Binder design against a HIT domain-containing protein from Bacillales

Target sequence: MTVNHKLEGMECMGCALAKKDLSVHVVYEDEFVCCILDHDPFNEGHTLILPKQHFRYVDEFDSETAIAVMKASQLLSKALKNIFNPNGITVCQNGGTIDELSHYHMHIVPRYENQSFASFYTEEPWDNEDLKEKLPRTRNELAKVISELF

Starting minibinder, 78 residues: MLTPKEEIAEIAARNENARRALEEYRRYVERKGIPPVSDEEAAQILAEVARFSEGNGGRPTRYIVSVGLYLLEPAARQ

The two are predicted to dock like this:
Amino acid sequence: MTVNHKLEGMECMGCALAKKDLSVHVVYEDEFVCCILDHDPFNEGHTLILPKQHFRYVDEFDSETAIAVMKASQLLSKALKNIFNPNGITVCQNGGTIDELSHYHMHIVPRYENQSFASFYTEEPWDNEDLKEKLPRTRNELAKVISELF
Amino acid sequence: MLTPKEEIAEIAARNENARRALEEYRRYVERKGIPPVSDEEAAQILAEVARFSEGNGGRPTRYIVSVGLYLLEPAARQ
């Protein structure tokens, strides 16, 4: 049985983002994943790893996708540390009814000691208009650093 | 056949995420003092927001609104 309609689901925004059917800031891509800047970033460099297939939860991955997601997370963590020298990196995925997008996406987020730990999980909007306006420049810098690591 | 302005109104009336994206976009345009995108382009983008909202079970979601805003805001597309 094929799941091609799921993989090409135009009604899923995550699928559309991963296929670049919507305007996205791609920083890295391979056969299995597309990594984009989050359009609503918490900090500069906040990135999403999107599998190209429509998965909702990590336990749905085939081995190739699981490997590709983890390798992308390693690459992004290295690049973000190189560019931003953060105090840490948050790596997380939110699933189920708390997920605002019904398509698996792993967050890779640079973190700083001057921000509270819990502020990433607040329901209040972040004051991030400057970060949103910088997305094209952030994308260019991050993609360049990533390409130099390969 | 609806005009683009009538289409915008229809989409915003039936879809919460599209309504929120439109409202936030109008505030953005007014705050920045910039011309809005054409009604034709806005109608197309809001139709996409509504379609993705329906594909996501119709839930109000901040991320779908944020992508809609990104597509509507000219500076963010550069």

The site on the target is mostly loops, with some helix and strand. It includes nonpolar residues (M13, A16, L22, L101), histidines (H25, H39, H105), acidic loop residues (E11, D38, D40, E100) and a charged helical stretch (E129, K132, E133). All structures and binding effects here are computed estimates, untested by experiment. Every swap is in the binder and is made on the best design so far, which also serves as the comparison.

1. If the binder carried Y70->N and L71->N, would it bind more strongly? No, binding is predicted to weaken. Both swaps trade large hydrophobic side chains in helix 4 for small amides. Neither this design nor the start can be placed reliably on the target, so contacts cannot explain the decline.

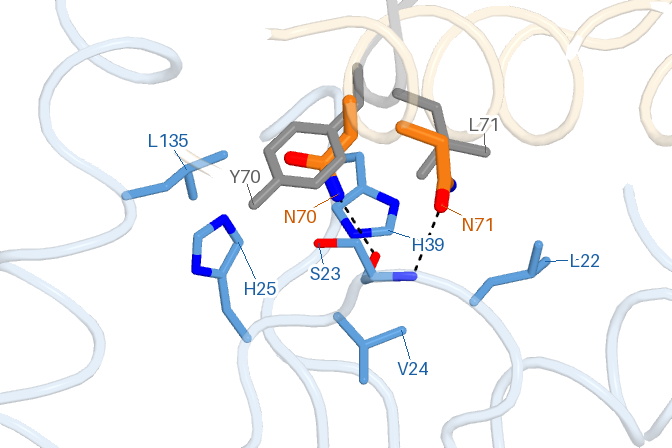
Y70->N and L71->N near target L22, S23, H25 and H39, with old side chains gray, new ones orange and target residues blue. Here and below, any dashes link polar atoms that lie close in one sampled model; some don't hold up in repeat predictions, and the text doesn't count them.

2. Would dropping Y63->I from the panel mean missing a better binder? Yes, predicted binding is far better, and the swap is kept. The binder now takes a defined position, with I63 in helix 4 against target E100, L101 and H105. A compact nonpolar side chain probably fits where tyrosine is too bulky.

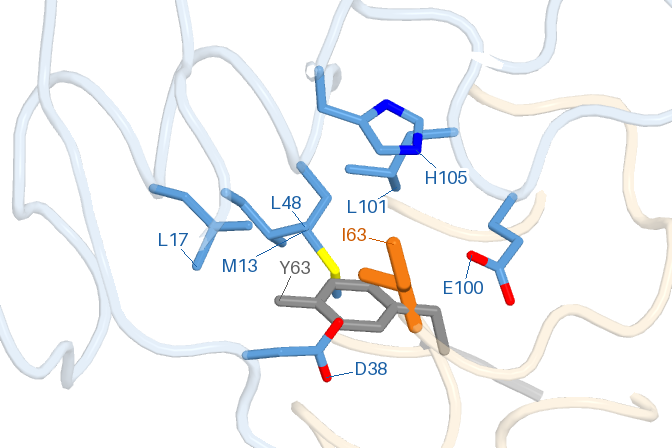
Y63->I near target M13, E100, L101 and H105.

3. Is binding better after R62->T and S66->A, or not? It is predicted to be far worse. Beforehand, R62 in helix 4 forms salt bridges with target D38, D40 and E100, and S66 rests against target D40. Afterward there is no reliable placement. Losing the positive charge is a likely cause, though the swaps are not separated.

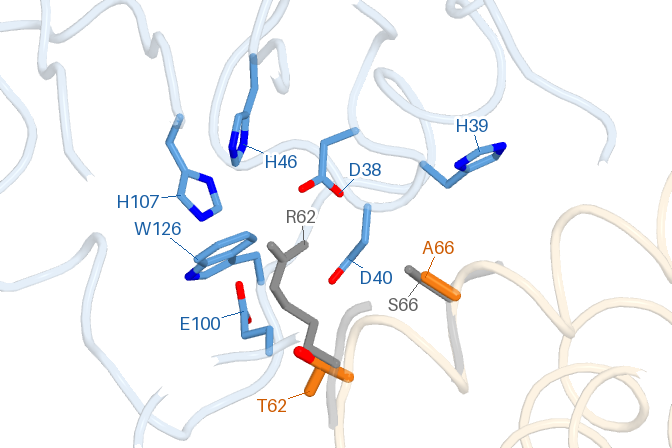
R62->T and S66->A, laid onto the earlier design's pose, near target D38, D40, E100 and W126.

4. In what direction, if any, would R59->Q and I64->Y move binding? Sharply downward, in the model. Loop residue R59 had hydrogen bonds to the backbone of target T97 and D99, while I64 in helix 4 met target M13 and L101. The new design finds no clear position, perhaps because tyrosine crowds that nonpolar patch.

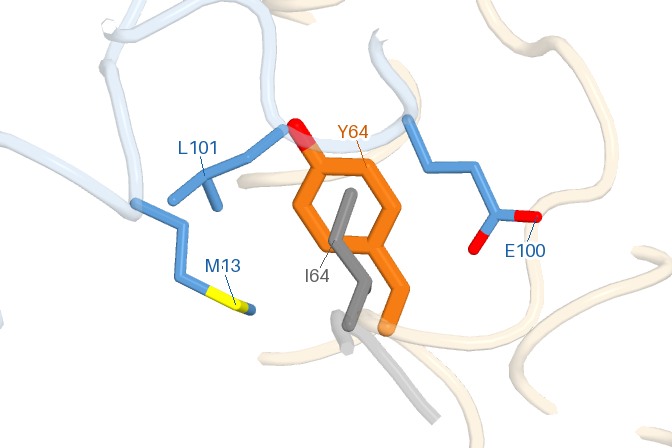
I64->Y near target M13, E100 and L101.

5. Is binding diminished in the design with R59->H and L69->R? No, it is predicted to improve, and both swaps carry forward. In helix 4, L69 only grazes target K132, whereas R69 forms a salt bridge with target E129, despite the nearby lysine's like charge. H59 trades the backbone hydrogen bonds for contact with target T97. Binder E24 and R31 also gain salt bridges to target K132 and E133, respectively, so charge pairing may explain the gain.

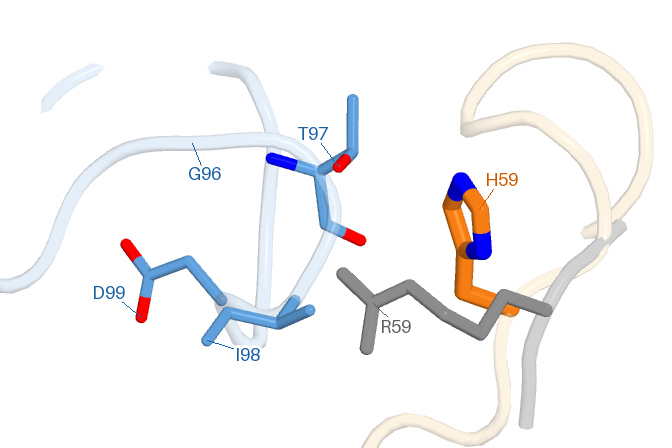
R59->H near target G96, T97 and D99.

6. Should I expect T61->S to boost binding? Yes, a boost is predicted, and the swap stays. Both loop residues hydrogen-bond to the backbone of target E100. Serine gives up packing there, and binder Y70 loses touch with target S23, so the contacts do not explain the improvement.

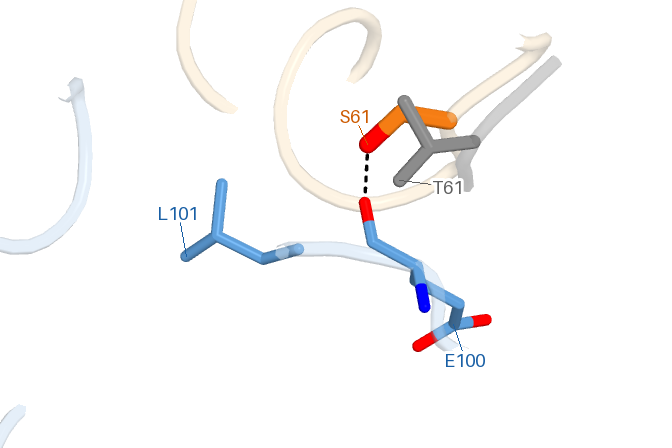
T61->S near target E100 and L101.

7. If the binder carried S66->Y and Y70->Q, would binding get stronger? No, it is predicted to weaken greatly. S66 lies against target H39 and D40, while Y70 meets target H25 and H39 and hydrogen-bonds to the former. The swaps leave no dependable placement. Crowding at 66, loss of the ring at 70, or both could be responsible.

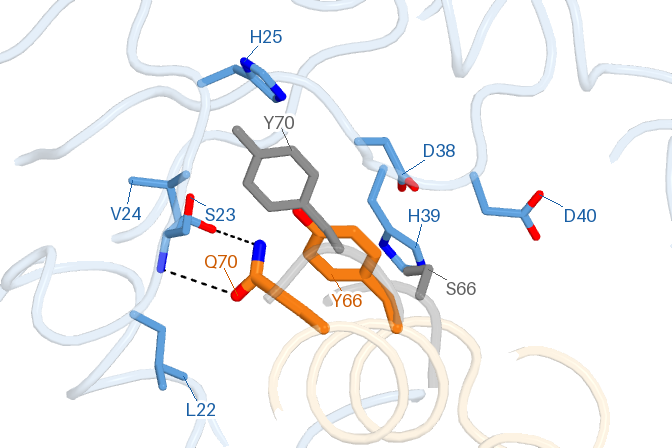
S66->Y and Y70->Q near target H25, H39 and D40.

8. Would leaving out the design with H59->R and P74->E mean missing a better binder? Yes, modeled binding improves, so both are kept. Neither old residue holds a steady contact at this stage. The restored R59 touches target T97 and hydrogen-bonds to target S102 and the D99 backbone, while E74 in helix 4 hydrogen-bonds to target S23. Either longer polar side chain could supply the benefit.

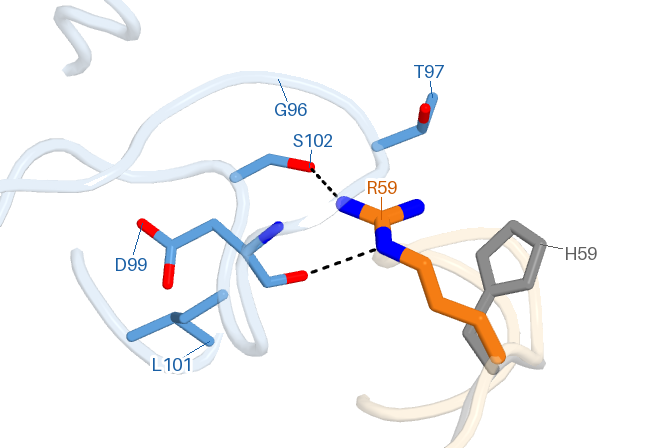
H59->R near target T97, D99 and S102.

9. Is binding better after R31->L, or not? Not better; the prediction is about the same, and R31 stays. This helix 2 arginine forms a salt bridge with target E129, whereas leucine makes no lasting contact. The bridge seems dispensable, perhaps because binder R69 pairs with the same glutamate.

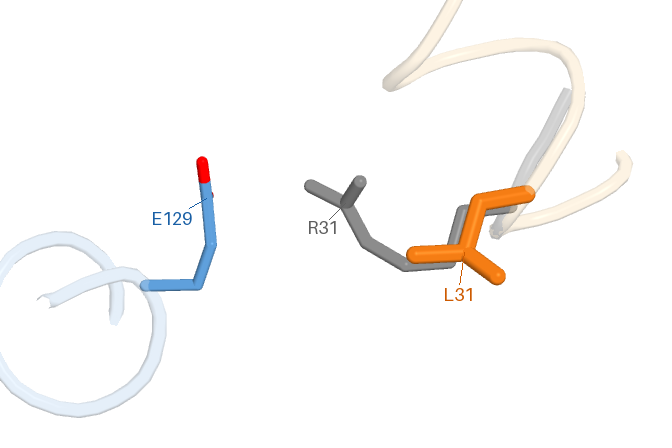
R31->L near target E129.

10. Which way, if any, would I64->F move binding? Downward, by prediction. Both side chains contact target M13 and L101, but binder R59 loses its bond to the target D99 backbone, and binder Y70 its packing against target H25. The larger ring may shift the binder, which also fits the earlier result with tyrosine.

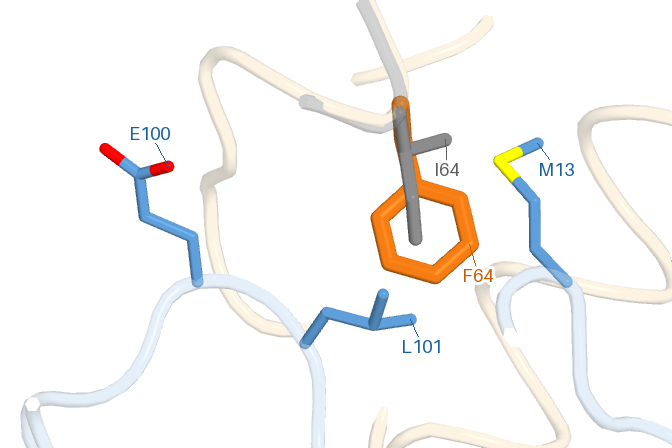
I64->F near target M13, E100 and L101.

11. Is binding diminished with F52->N and E74->T? Yes, the predicted loss is large. F52 in helix 3 covers target E11, C12, M13, A16 and L22; asparagine reaches only M13, adding a bond to its backbone. T74 loses the hydrogen bond to target S23, and binder I64 parts from target L101. Reduced nonpolar burial plausibly contributes.

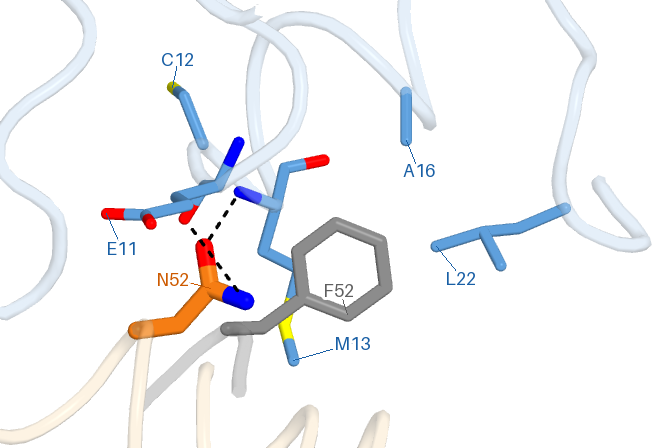
F52->N near target E11, C12, M13, A16 and L22.

12. Should I expect a boost from R51->H and S66->N? No, expect a decline. In helix 3, H51 touches target G9 and E11 but lacks arginine's salt bridge to E11. N66 keeps contact with target D40 and loses H39. Binder R62 also loses its bridge to target D38, so either swap may be disturbing charge pairs.

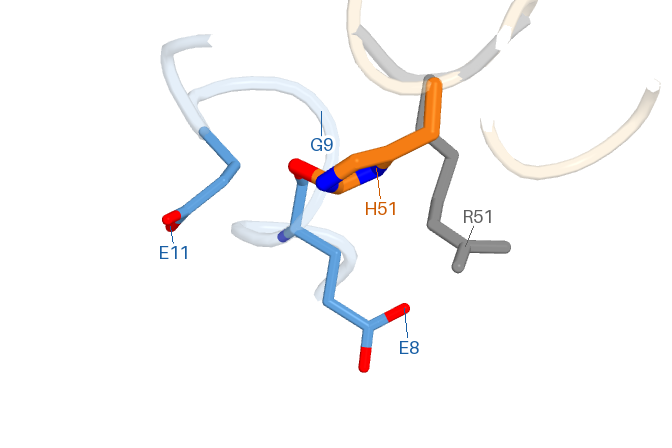
R51->H near target E8, G9 and E11.

13. If the binder carried R59->Q and R62->Y, would it bind more tightly? No, modeled binding weakens. Q59 loses arginine's hydrogen bonds and only brushes target T97 and E100. Y62 hydrogen-bonds to target D40 and lies against P125 and W126, but a neutral ring cannot replace the salt bridges. Both losses may matter.

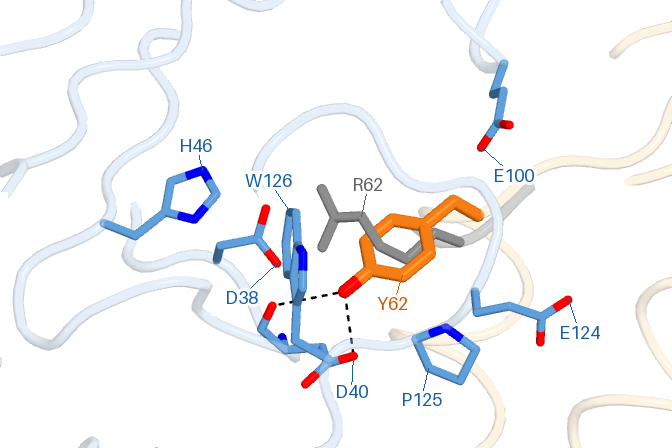
R62->Y near target D38, D40, E100, P125 and W126.

14. Would skipping the design with T3->S and E48->L mean missing a better binder? No, predicted binding is about the same, and neither is kept. Loop position 3 has no steady target contact either way, and position 48 in helix 3 only skims target L22. Both appear peripheral, although some contacts shift elsewhere.

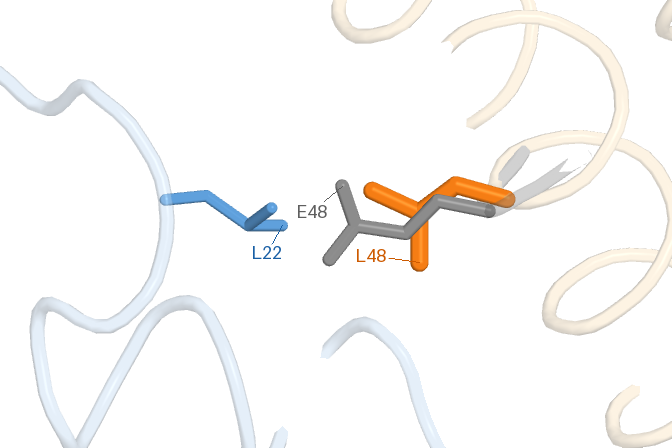
E48->L near target L22.

15. Is binding better after P60->K and R62->F, or not? It is computed to be worse. Neither residue at loop position 60 steadily engages the target. F62 touches target E100 and E123 but loses the salt bridges to D38, D40 and E100. This again suggests a need for charge, though removing proline could also loosen the loop.

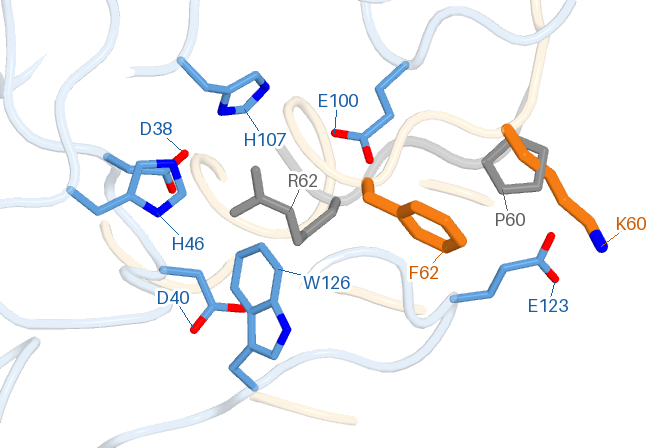
P60->K and R62->F with target D38, D40, E100 and E123.

16. In what direction, if any, would F52->R move binding? Downward, in the model. Arginine still meets target E11 and M13 and adds hydrogen bonds to the backbone of M10 and C12, but it loses target A16 and L22. As with asparagine, polar bonds seem a poor substitute for the ring's packing.

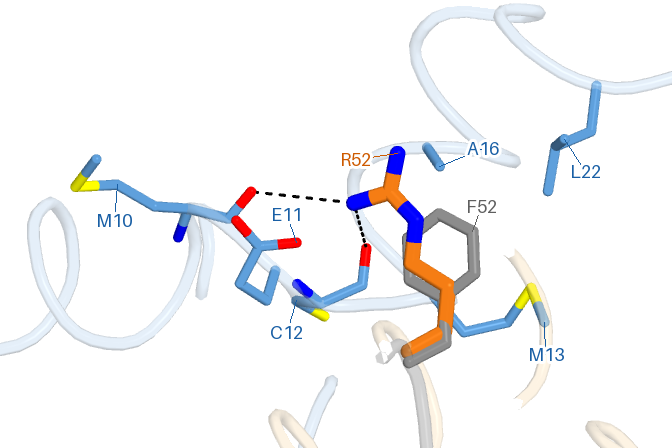
F52->R near target M10, C12, M13, A16 and L22.

17. Is binding diminished with I64->Y and S66->Y? Yes, it is predicted to fall steeply. I64 sits against target M13 and L101, and S66 against target H39 and D40; with both tyrosines, the binder has no reliable position. Crowding is a reasonable inference, since every design that enlarges either residue fares worse.

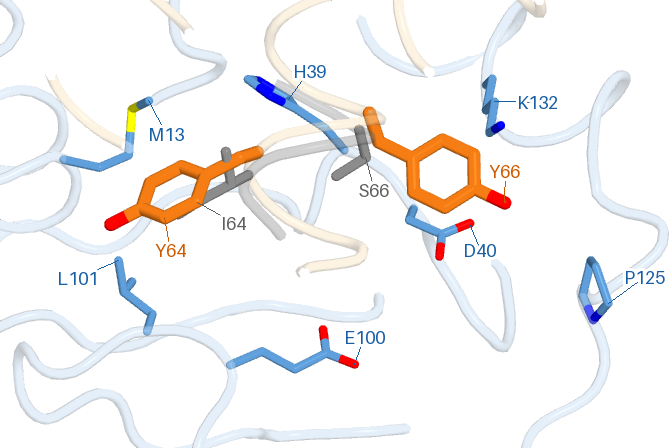
I64->Y and S66->Y near target M13, H39, D40 and L101.

The best overall is design 8, predicted to bind far better than the start, with a confidently modeled interface. It carries T61->S, Y63->I, L69->R and P74->E, with position 59 back to arginine.

Final sequence: MLTPKEEIAEIAARNENARRALEEYRRYVERKGIPPVSDEEAAQILAEVARFSEGNGGRPSRIIVSVGRYLLEEAARQ

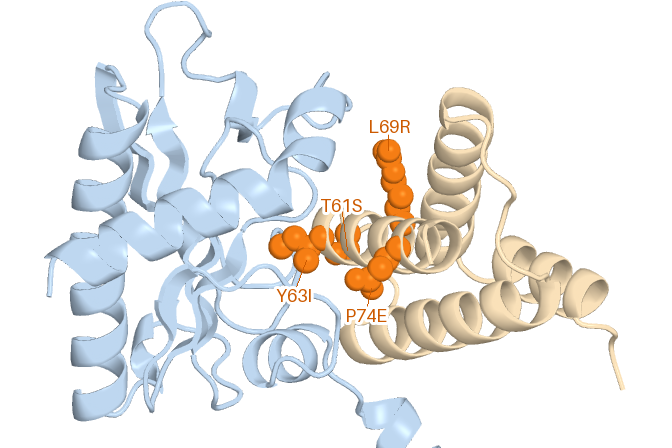
The final complex, with the target pale blue, the binder pale orange and side chains that differ from the start as orange spheres.

The predictions favor an interface built on binder helix 4, the preceding loop and helix 3. Single swaps support compact nonpolar side chains at 63 and 64 against target L101, phenylalanine at 52 over target M13, A16 and L22, and serine over threonine at 61.

Paired swaps give less direct support for arginine at 62 among target D38, D40 and E100, a small serine at 66, and tyrosine at 70 against target H25 and H39. Around this core, binder R51 and R69 pair with target E11 and E129, while binder R59, E74 and the unvaried N56 supply hydrogen bonds. The predictions disfavor aromatic rings at 63 or 64, polar replacements at 52 and, more tentatively, a neutral residue at 62 or added bulk at 66.